Mutations in a minibinder against a TOBE domain-containing protein

The target was a TOBE domain-containing protein from Actinokineospora xionganensis.

Target sequence: AGFIGSPAMNLHAGTVAGDAVRLGGLDITLPRDTVAAIREQQLSTVTVGVRPESLTVVPSGAPDAFGVVVDLVEELGADALVHGHVAGENGDRLVIRVDGRTPPSLGQEVTVSVRDPEELHLFHPETGERLV

Starting minibinder: NNGVEVEELKKKAEEILKGLTEENVEEYIDKVIELLEVIVEMLKYSDDPELYRNLKNILEFLKRHKDDDPKFFYKVAKQTLEHLIKIMSQ

A model of the two together, with the target as the first chain:
Amino acid sequence: AGFIGSPAMNLHAGTVAGDAVRLGGLDITLPRDTVAAIREQQLSTVTVGVRPESLTVVPSGAPDAFGVVVDLVEELGADALVHGHVAGENGDRLVIRVDGRTPPSLGQEVTVSVRDPEELHLFHPETGERLV
Amino acid sequence: NNGVEVEELKKKAEEILKGLTEENVEEYIDKVIELLEVIVEMLKYSDDPELYRNLKNILEFLKRHKDDDPKFFYKVAKQTLEHLIKIMSQ
């Protein structure tokens, strides 16, 4: 899906816990309006969407971030698409858009965060309807 | 002797890359993994611990998923071998 043309969005199953959703093995704190929308629909599981350009590589140790191992770098010119997988567990695959001049190395583990949690897209896990 | 070993590994990588296609990747899985195992072992004591870690991560990924997604295996293997050949050519 993400290897033909520009990928539209990374989609992952996420468990809601309090004011957070689990993405990449890390609980990511959601904005209050987003939490309210989930609670109004009484959901404990959501489908979490995040566009490659809404993910960013950050310094090791940054809060609200998770590890990703780089599997493949697809150069687009000024930008590159990093295909990777979440470090550790299931190895959920994702795509990150980065500056093409300084892409990470193949096999490198990078620290990745959602640039702005409001850029997360949440969908009903069964119907696929957008929640926020 | 290390220089001869590196040249032999480079030549093996080039031979694999020449034959490897999206359609025949399953025939090359063992060859790719075996080559990377030798290269990772060589790098274990090298001056480049970052390259060692990165290639080890790639090798572990390829071993874990060798039967799951041949098309993706092909893409990762191809890019990895191209990268290694470039490094070994310096």

All structures and outcomes here were computed, and none was checked by experiment.

The first mutant carried F61L, F72W and V76M in the binder, and its recognition of the target was predicted to deteriorate sharply. Originally, F61 on helix 3 lay against target D71 and H85. On helix 4, F72 met target D71, H83 and R93, while V76 also touched D71. The mutant could not be placed reliably. Reshaping all these side chains around target D71 may have spoiled the fit.

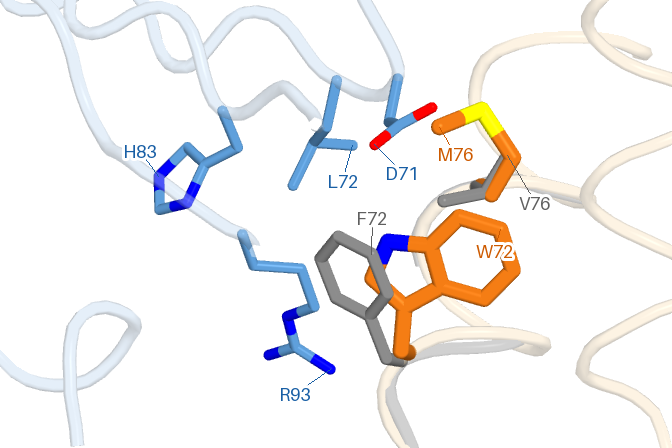
F72W and V76M overlaid on the earlier pose, with old side chains gray, new ones orange, and target D71, L72, H83 and R93 blue. The close-ups each come from a single predicted structure, whose polar contacts are dashed; some don't hold up in repeat predictions, and the text doesn't count them.

Once N57Y, F72Q and K75R were in the starting sequence, predicted affinity was lower. The binder sat differently. N57 had hydrogen-bonded to the backbone of target G107, whereas Y57 bonded to target H83. Q72 left the phenylalanine's site for target E74 and the backbone of E75, and R75 met target E75 instead of F3 and L72. The new polar contacts apparently did not make up for the original arrangement.

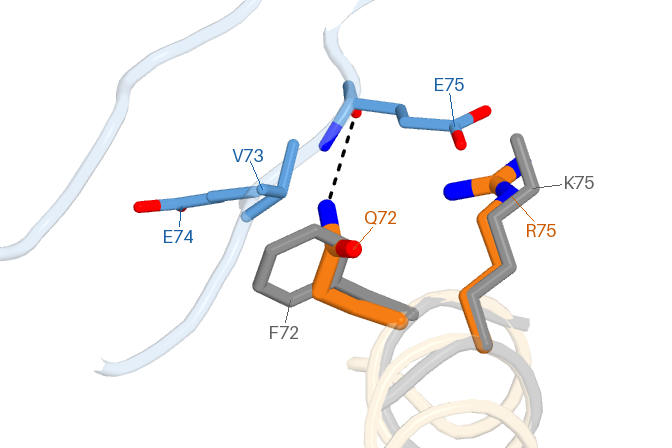
F72Q and K75R near target V73, E74 and E75, with the old binder overlaid on the new pose.

The short version for D69W with K75I: much worse predicted binding. Binder D69, in a loop, had formed a salt bridge with target R93, and K75 had rested against target F3 and L72. No dependable pose emerged. Tryptophan has no negative charge to offer an arginine, which may explain part of the loss.

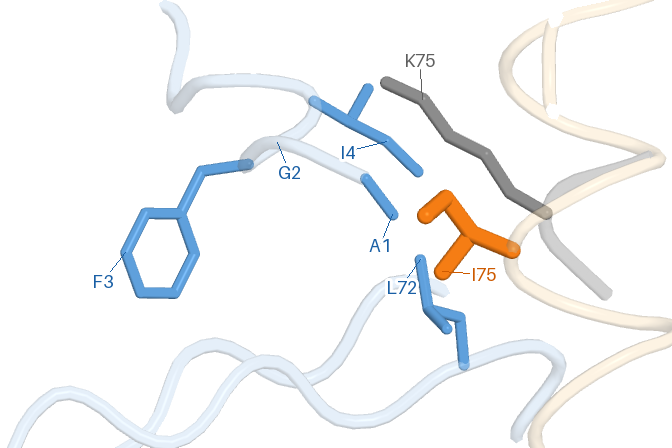
K75I beside target F3, I4 and L72.

Predicted affinity for the mutant with N57H and D69W went down steeply. Binder H57 still touched target V69 and G107 but lacked the backbone hydrogen bond. W69 lay against target R93 without a salt bridge, and binder V76 lost contact with target D71. Keeping the same neighbours seemed insufficient when the polar interactions with them were gone.

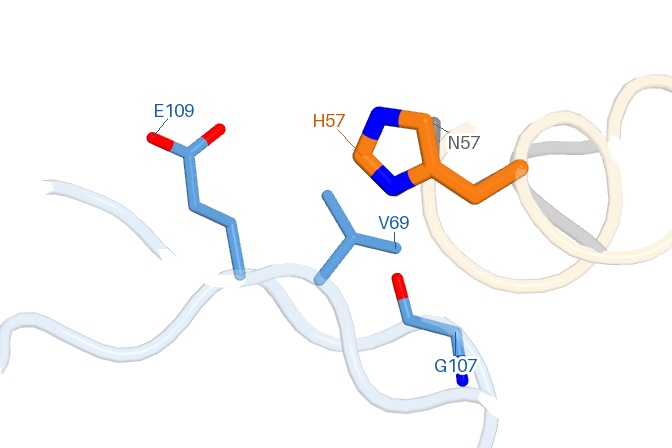
N57H beside target V69, G107 and E109.

Following N54D, K75G and T80A, the modelled complex was far less stable. Binder N54 had contacted target G107 and Q108, K75 had reached target F3 and L72, and T80 had only grazed target L106. The mutant's placement was uncertain. Glycine removes the side chain and tends to destabilize helices, so K75G was a plausible contributor, as was the new charge at 54.

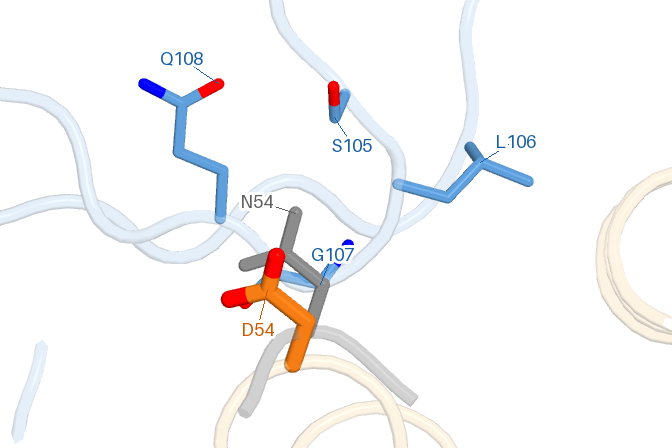
N54D beside target S105, L106, G107 and Q108.

Incorporating F61L, F72V and Q79W greatly reduced predicted affinity. Binder Q79 had fitted against target L72 and L106 while hydrogen-bonding to the backbone of V73. The mutations exchanged that amide for a bulky ring and removed the aromatic rings beside target D71. Either change could have hurt, and there was no trustworthy pose to distinguish them.

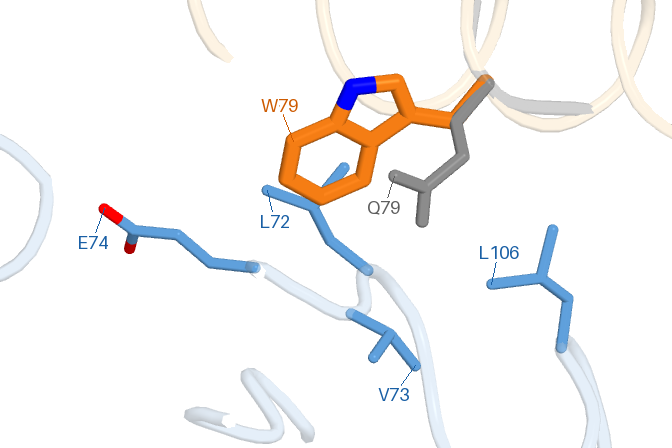
Q79W overlaid on the earlier pose, near target L72, V73, E74 and L106.

With F61T, D69T and I87V made, recognition of the target was predicted to deteriorate. Binder T61 gained a hydrogen bond to target D71 but no longer reached H85, and T69 merely brushed target R93, which now bonded to binder H65. Binder F72 lost target H83, and the binder's own H83 lost target L106. Position 87 had no consistent contact either way. The lost salt bridge and packing may have outweighed the added hydrogen bonds.

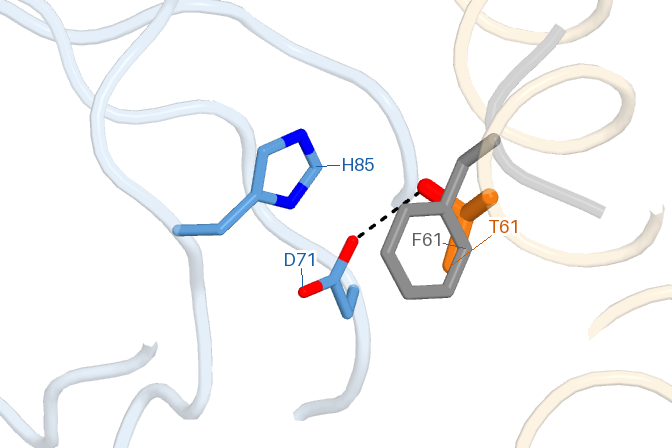
F61T beside target D71 and H85.

Once N54Q, F72Y and V76K were in the sequence, computed affinity was much lower. Binder Q54 kept the same neighbours, while Y72 touched target L72 and H83 but left D71 and R93. K76 hydrogen-bonded to the backbone of target D71, and binder K75 gained a salt bridge with target E74. However, the bridge from binder D69 to target R93 disappeared, suggesting that new polar contacts were a poor trade for those around R93.

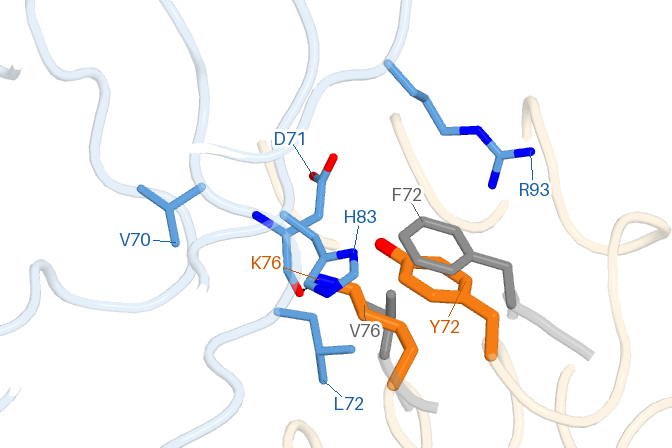
F72Y and V76K near target V70, D71, L72, H83 and R93.

The short version for Y45D with F61I: better predicted binding. Binder I61 stayed against target H85 but gave up D71, and binder H65 gained a hydrogen bond to target R93. F72 lost target H83, and K75 drew back from target L72. Loop position 45 made no lasting target contact before or after, so the contacts did not clearly explain the gain or assign it to one mutation. Both were carried forward in the best design so far.

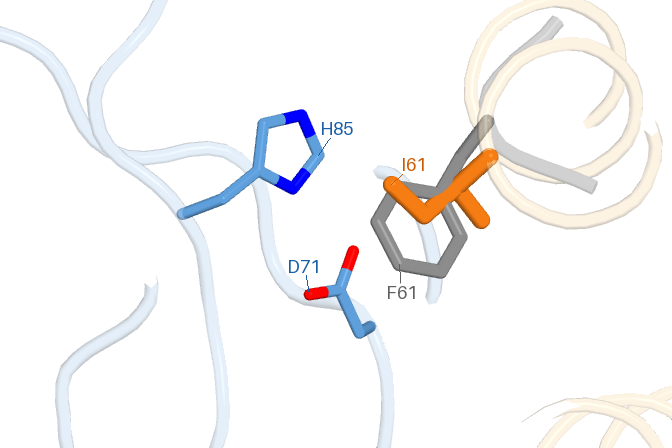
F61I beside target D71 and H85.

Predicted affinity went down when R64T and V76A were added to that design. Binder R64 had skimmed target H85, G88, N90 and G91, whereas the shorter T64 had no regular partner. The binder shifted, with A76 meeting target L72 where valine had met D71. Even these modest contacts may have helped to position it.

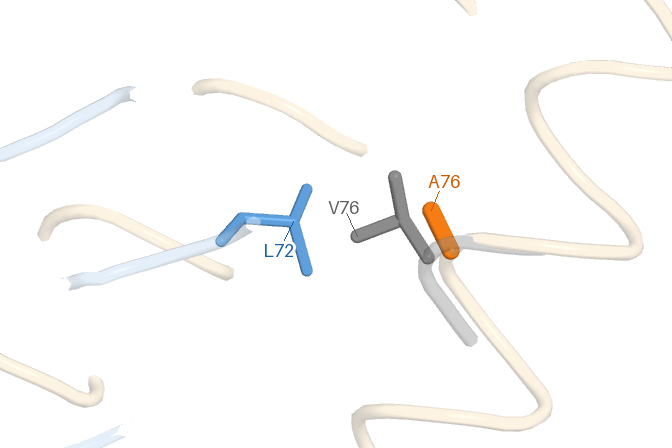
V76A near target L72, with the old binder overlaid on the new pose.

Following I61M, F72N and Q79M, the complex was predicted to be much less stable. Binder I61 had touched target H85, F72 had covered target D71 and R93, and Q79 had bonded to the backbone of target V73. The mutant had no convincing pose. Methionine resembles glutamine in length but lacks its amide, and asparagine lacks phenylalanine's broad surface, so both hydrogen bonding and packing probably suffered.

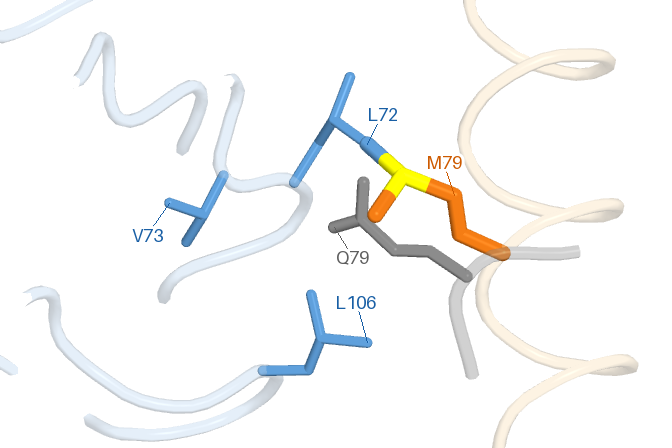
Q79M beside target L72, V73 and L106.

Incorporating N54L, I58L and K75R cut predicted affinity severely. Binder N54 and I58 had lain along target L106, G107 and Q108, while K75 hardly reached target L72. The new contacts could not be read with confidence. Glycine lets a helix approach closely, so the fit over target G107 may have been sensitive even to the different branching of leucine and isoleucine.

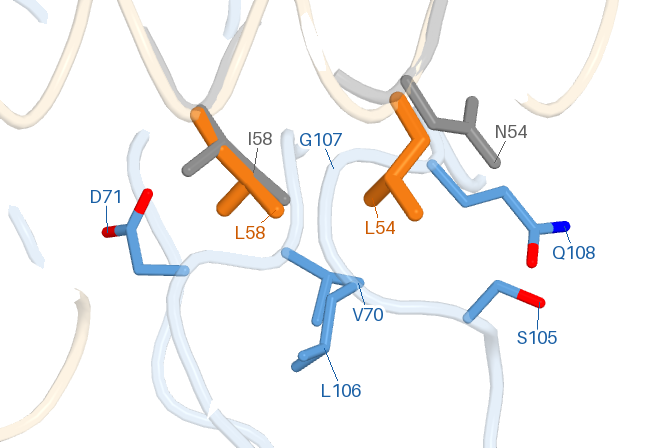
N54L and I58L overlaid on the earlier pose, near target V70, D71 and S105 through Q108.

With I61G and Q79A made, recognition was expected to deteriorate. Binder G61 scarcely reached target H85, and A79 lost the bond to target V73 while only grazing L72 and L106. Binder R64 gained contacts with target G88 and G91, but N54 lost target Q108, and H65 touched target R93 without its hydrogen bond. Trimming these side chains probably removed more than the rearrangement restored.

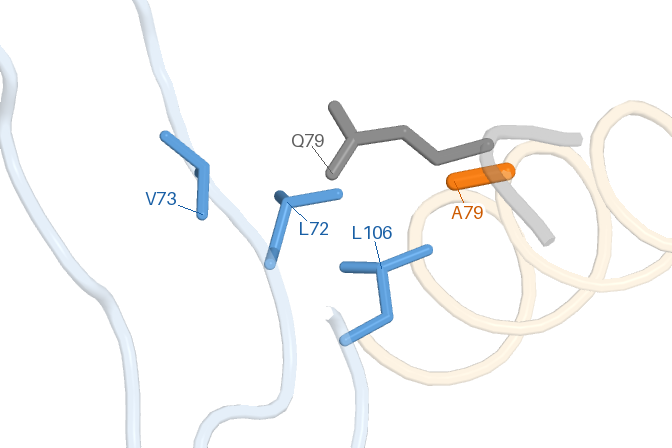
Q79A beside target L72, V73 and L106.

Once N54F, I58V and I61F were in the sequence, predicted affinity was far lower. The mutations put a large ring where binder N54 had met target G107 and Q108, shortened the side chain facing target L106, and restored phenylalanine opposite target H85. No reliable pose resulted. Since F61 had been accommodated in the starting design, the changes at 54 and 58 were the likelier causes.

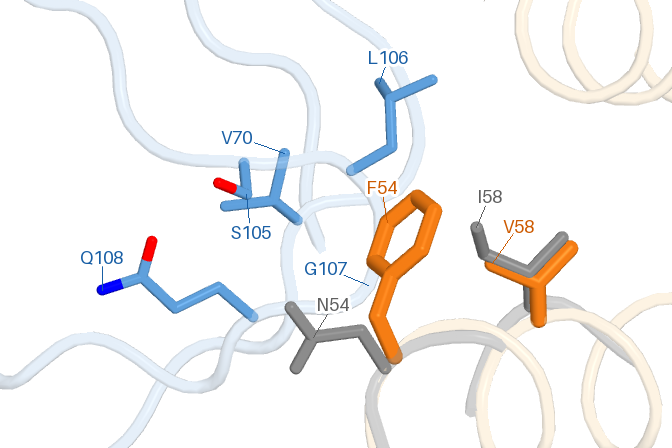
N54F and I58V overlaid on the earlier pose, near target V70 and S105 through Q108.

The short version for I61F, H65L and H83Y: better predicted binding. Binder F61 spanned target D71, H85 and R93, where isoleucine had met only H85. L65 gave up the hydrogen bond to target R93, and Y83 lay against target L106 as histidine had. Binder R64 gained a hydrogen bond to the backbone of target G91, K75 regained target L72, and F72 left target D71. Broader aromatic packing may have helped, although no mutation was tested alone. All three joined Y45D in the best design so far.

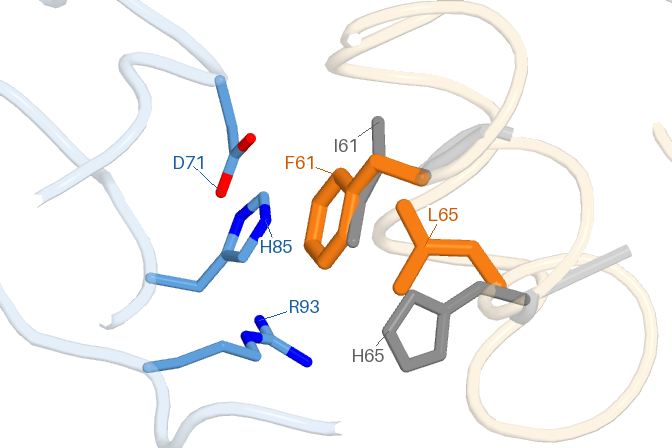
I61F and H65L near target D71, H85 and R93.

Predicted affinity stayed about the same when N54R and K71E were added. Binder R54 preserved the contacts with target G107 and Q108 and added a hydrogen bond to the backbone of L106. Binder position 71 had no persistent target contact in either form. The extra bond brought no evident net benefit, and neither mutation was kept.

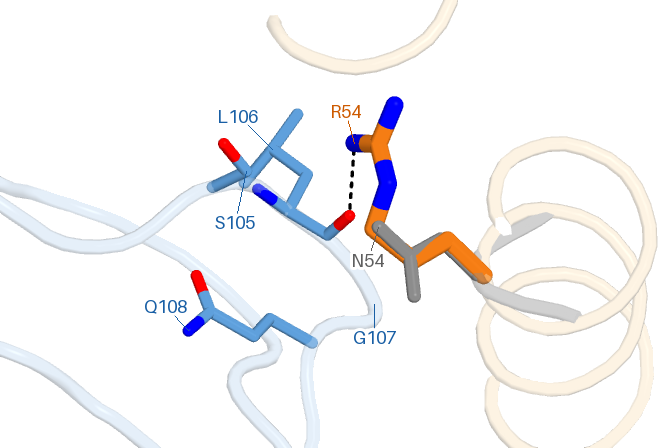
N54R beside target S105, L106, G107 and Q108.

Following N57Q and F72Q, the modelled complex was far less stable. Binder N57 had bonded to the backbone of target G107, and F72 had nestled against target L72, H83 and R93. The mutant's position was unresolved. A longer amide at 57 might have missed the hydrogen bond, and glutamine at 72 probably could not replace the ring's packing.

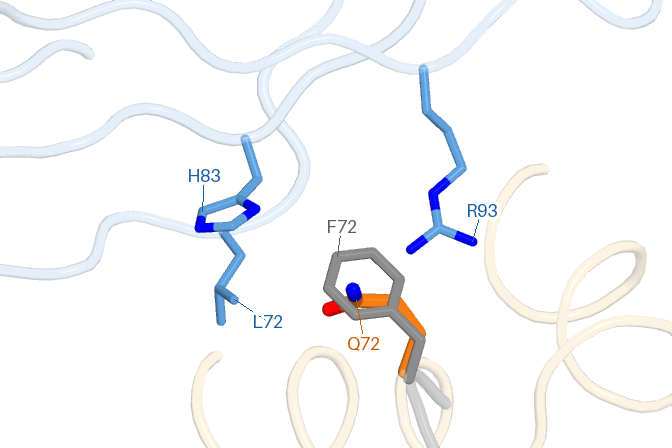
F72Q overlaid on the earlier pose, near target L72, H83 and R93.

Incorporating F72R and Y83W reduced predicted affinity. The binder adopted another pose, in which R72 formed a salt bridge with target E74 instead of contacting L72, H83 and R93. Binder W83 remained against target L106. A positive side chain may have been unwelcome beside target R93, though the larger ring at 83 could also have contributed.

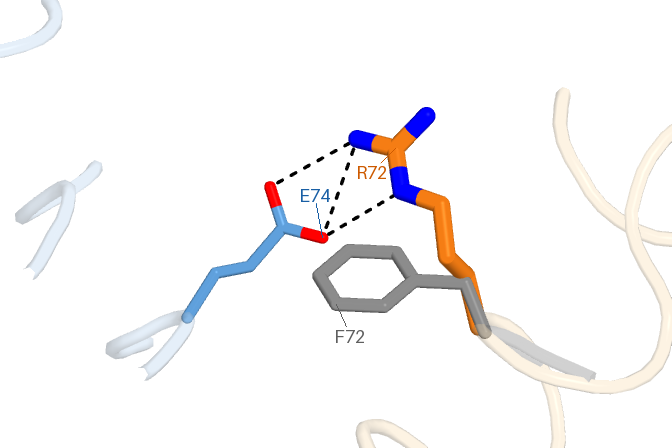
F72R near target E74, with the old binder overlaid on the new pose.

The best design overall carried Y45D, H65L and H83Y, with position 61 returned to phenylalanine. It was predicted to bind far better than the starting design, and its interface was modelled with confidence.

Final sequence: NNGVEVEELKKKAEEILKGLTEENVEEYIDKVIELLEVIVEMLKDSDDPELYRNLKNILEFLKRLKDDDPKFFYKVAKQTLEYLIKIMSQ

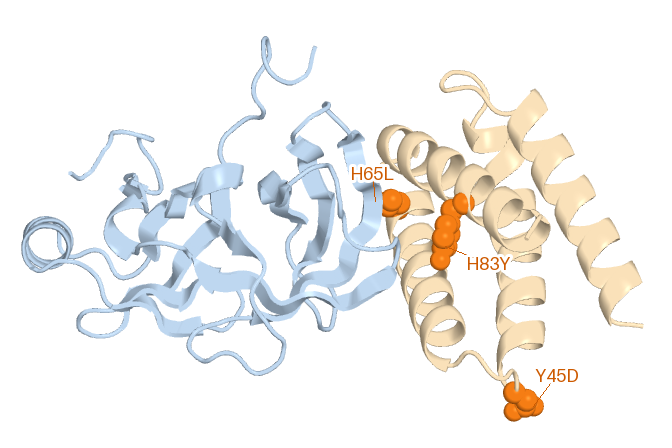
The final complex, with the target pale blue, the binder pale orange, and the side chains from Y45D, H65L and H83Y as orange spheres.

Because every mutant combined mutations, the preferences at single positions remained inferences. The predictions favored aromatic and hydrophobic packing from binder helices 3 and 4: F61 against target D71, H85 and R93, F72 against target L72, H83 and R93, and I58 and Y83 against target L106. Flat rings can cover histidine and arginine side chains as well as nonpolar ones. Isoleucine also served at 61, but every mutant that replaced F72 fared worse. Binder D45 and L65 accompanied gains despite little or no target contact.

Around this packing, the predictions favored well-placed polar groups: the amides of binder N57 and Q79 for the backbone of target G107 and V73, the long R64 for the backbone of target G91, and the acidic D69 for target R93. They also favored retaining binder K75 and V76, while position 54 accepted arginine as well as asparagine. They disfavored combinations that removed the charge at 69, altered the amides at 57 or 79, put hydrophobic bulk at 54 while reshaping 58, or introduced glycine into the contacting helices, even when new hydrogen bonds formed elsewhere.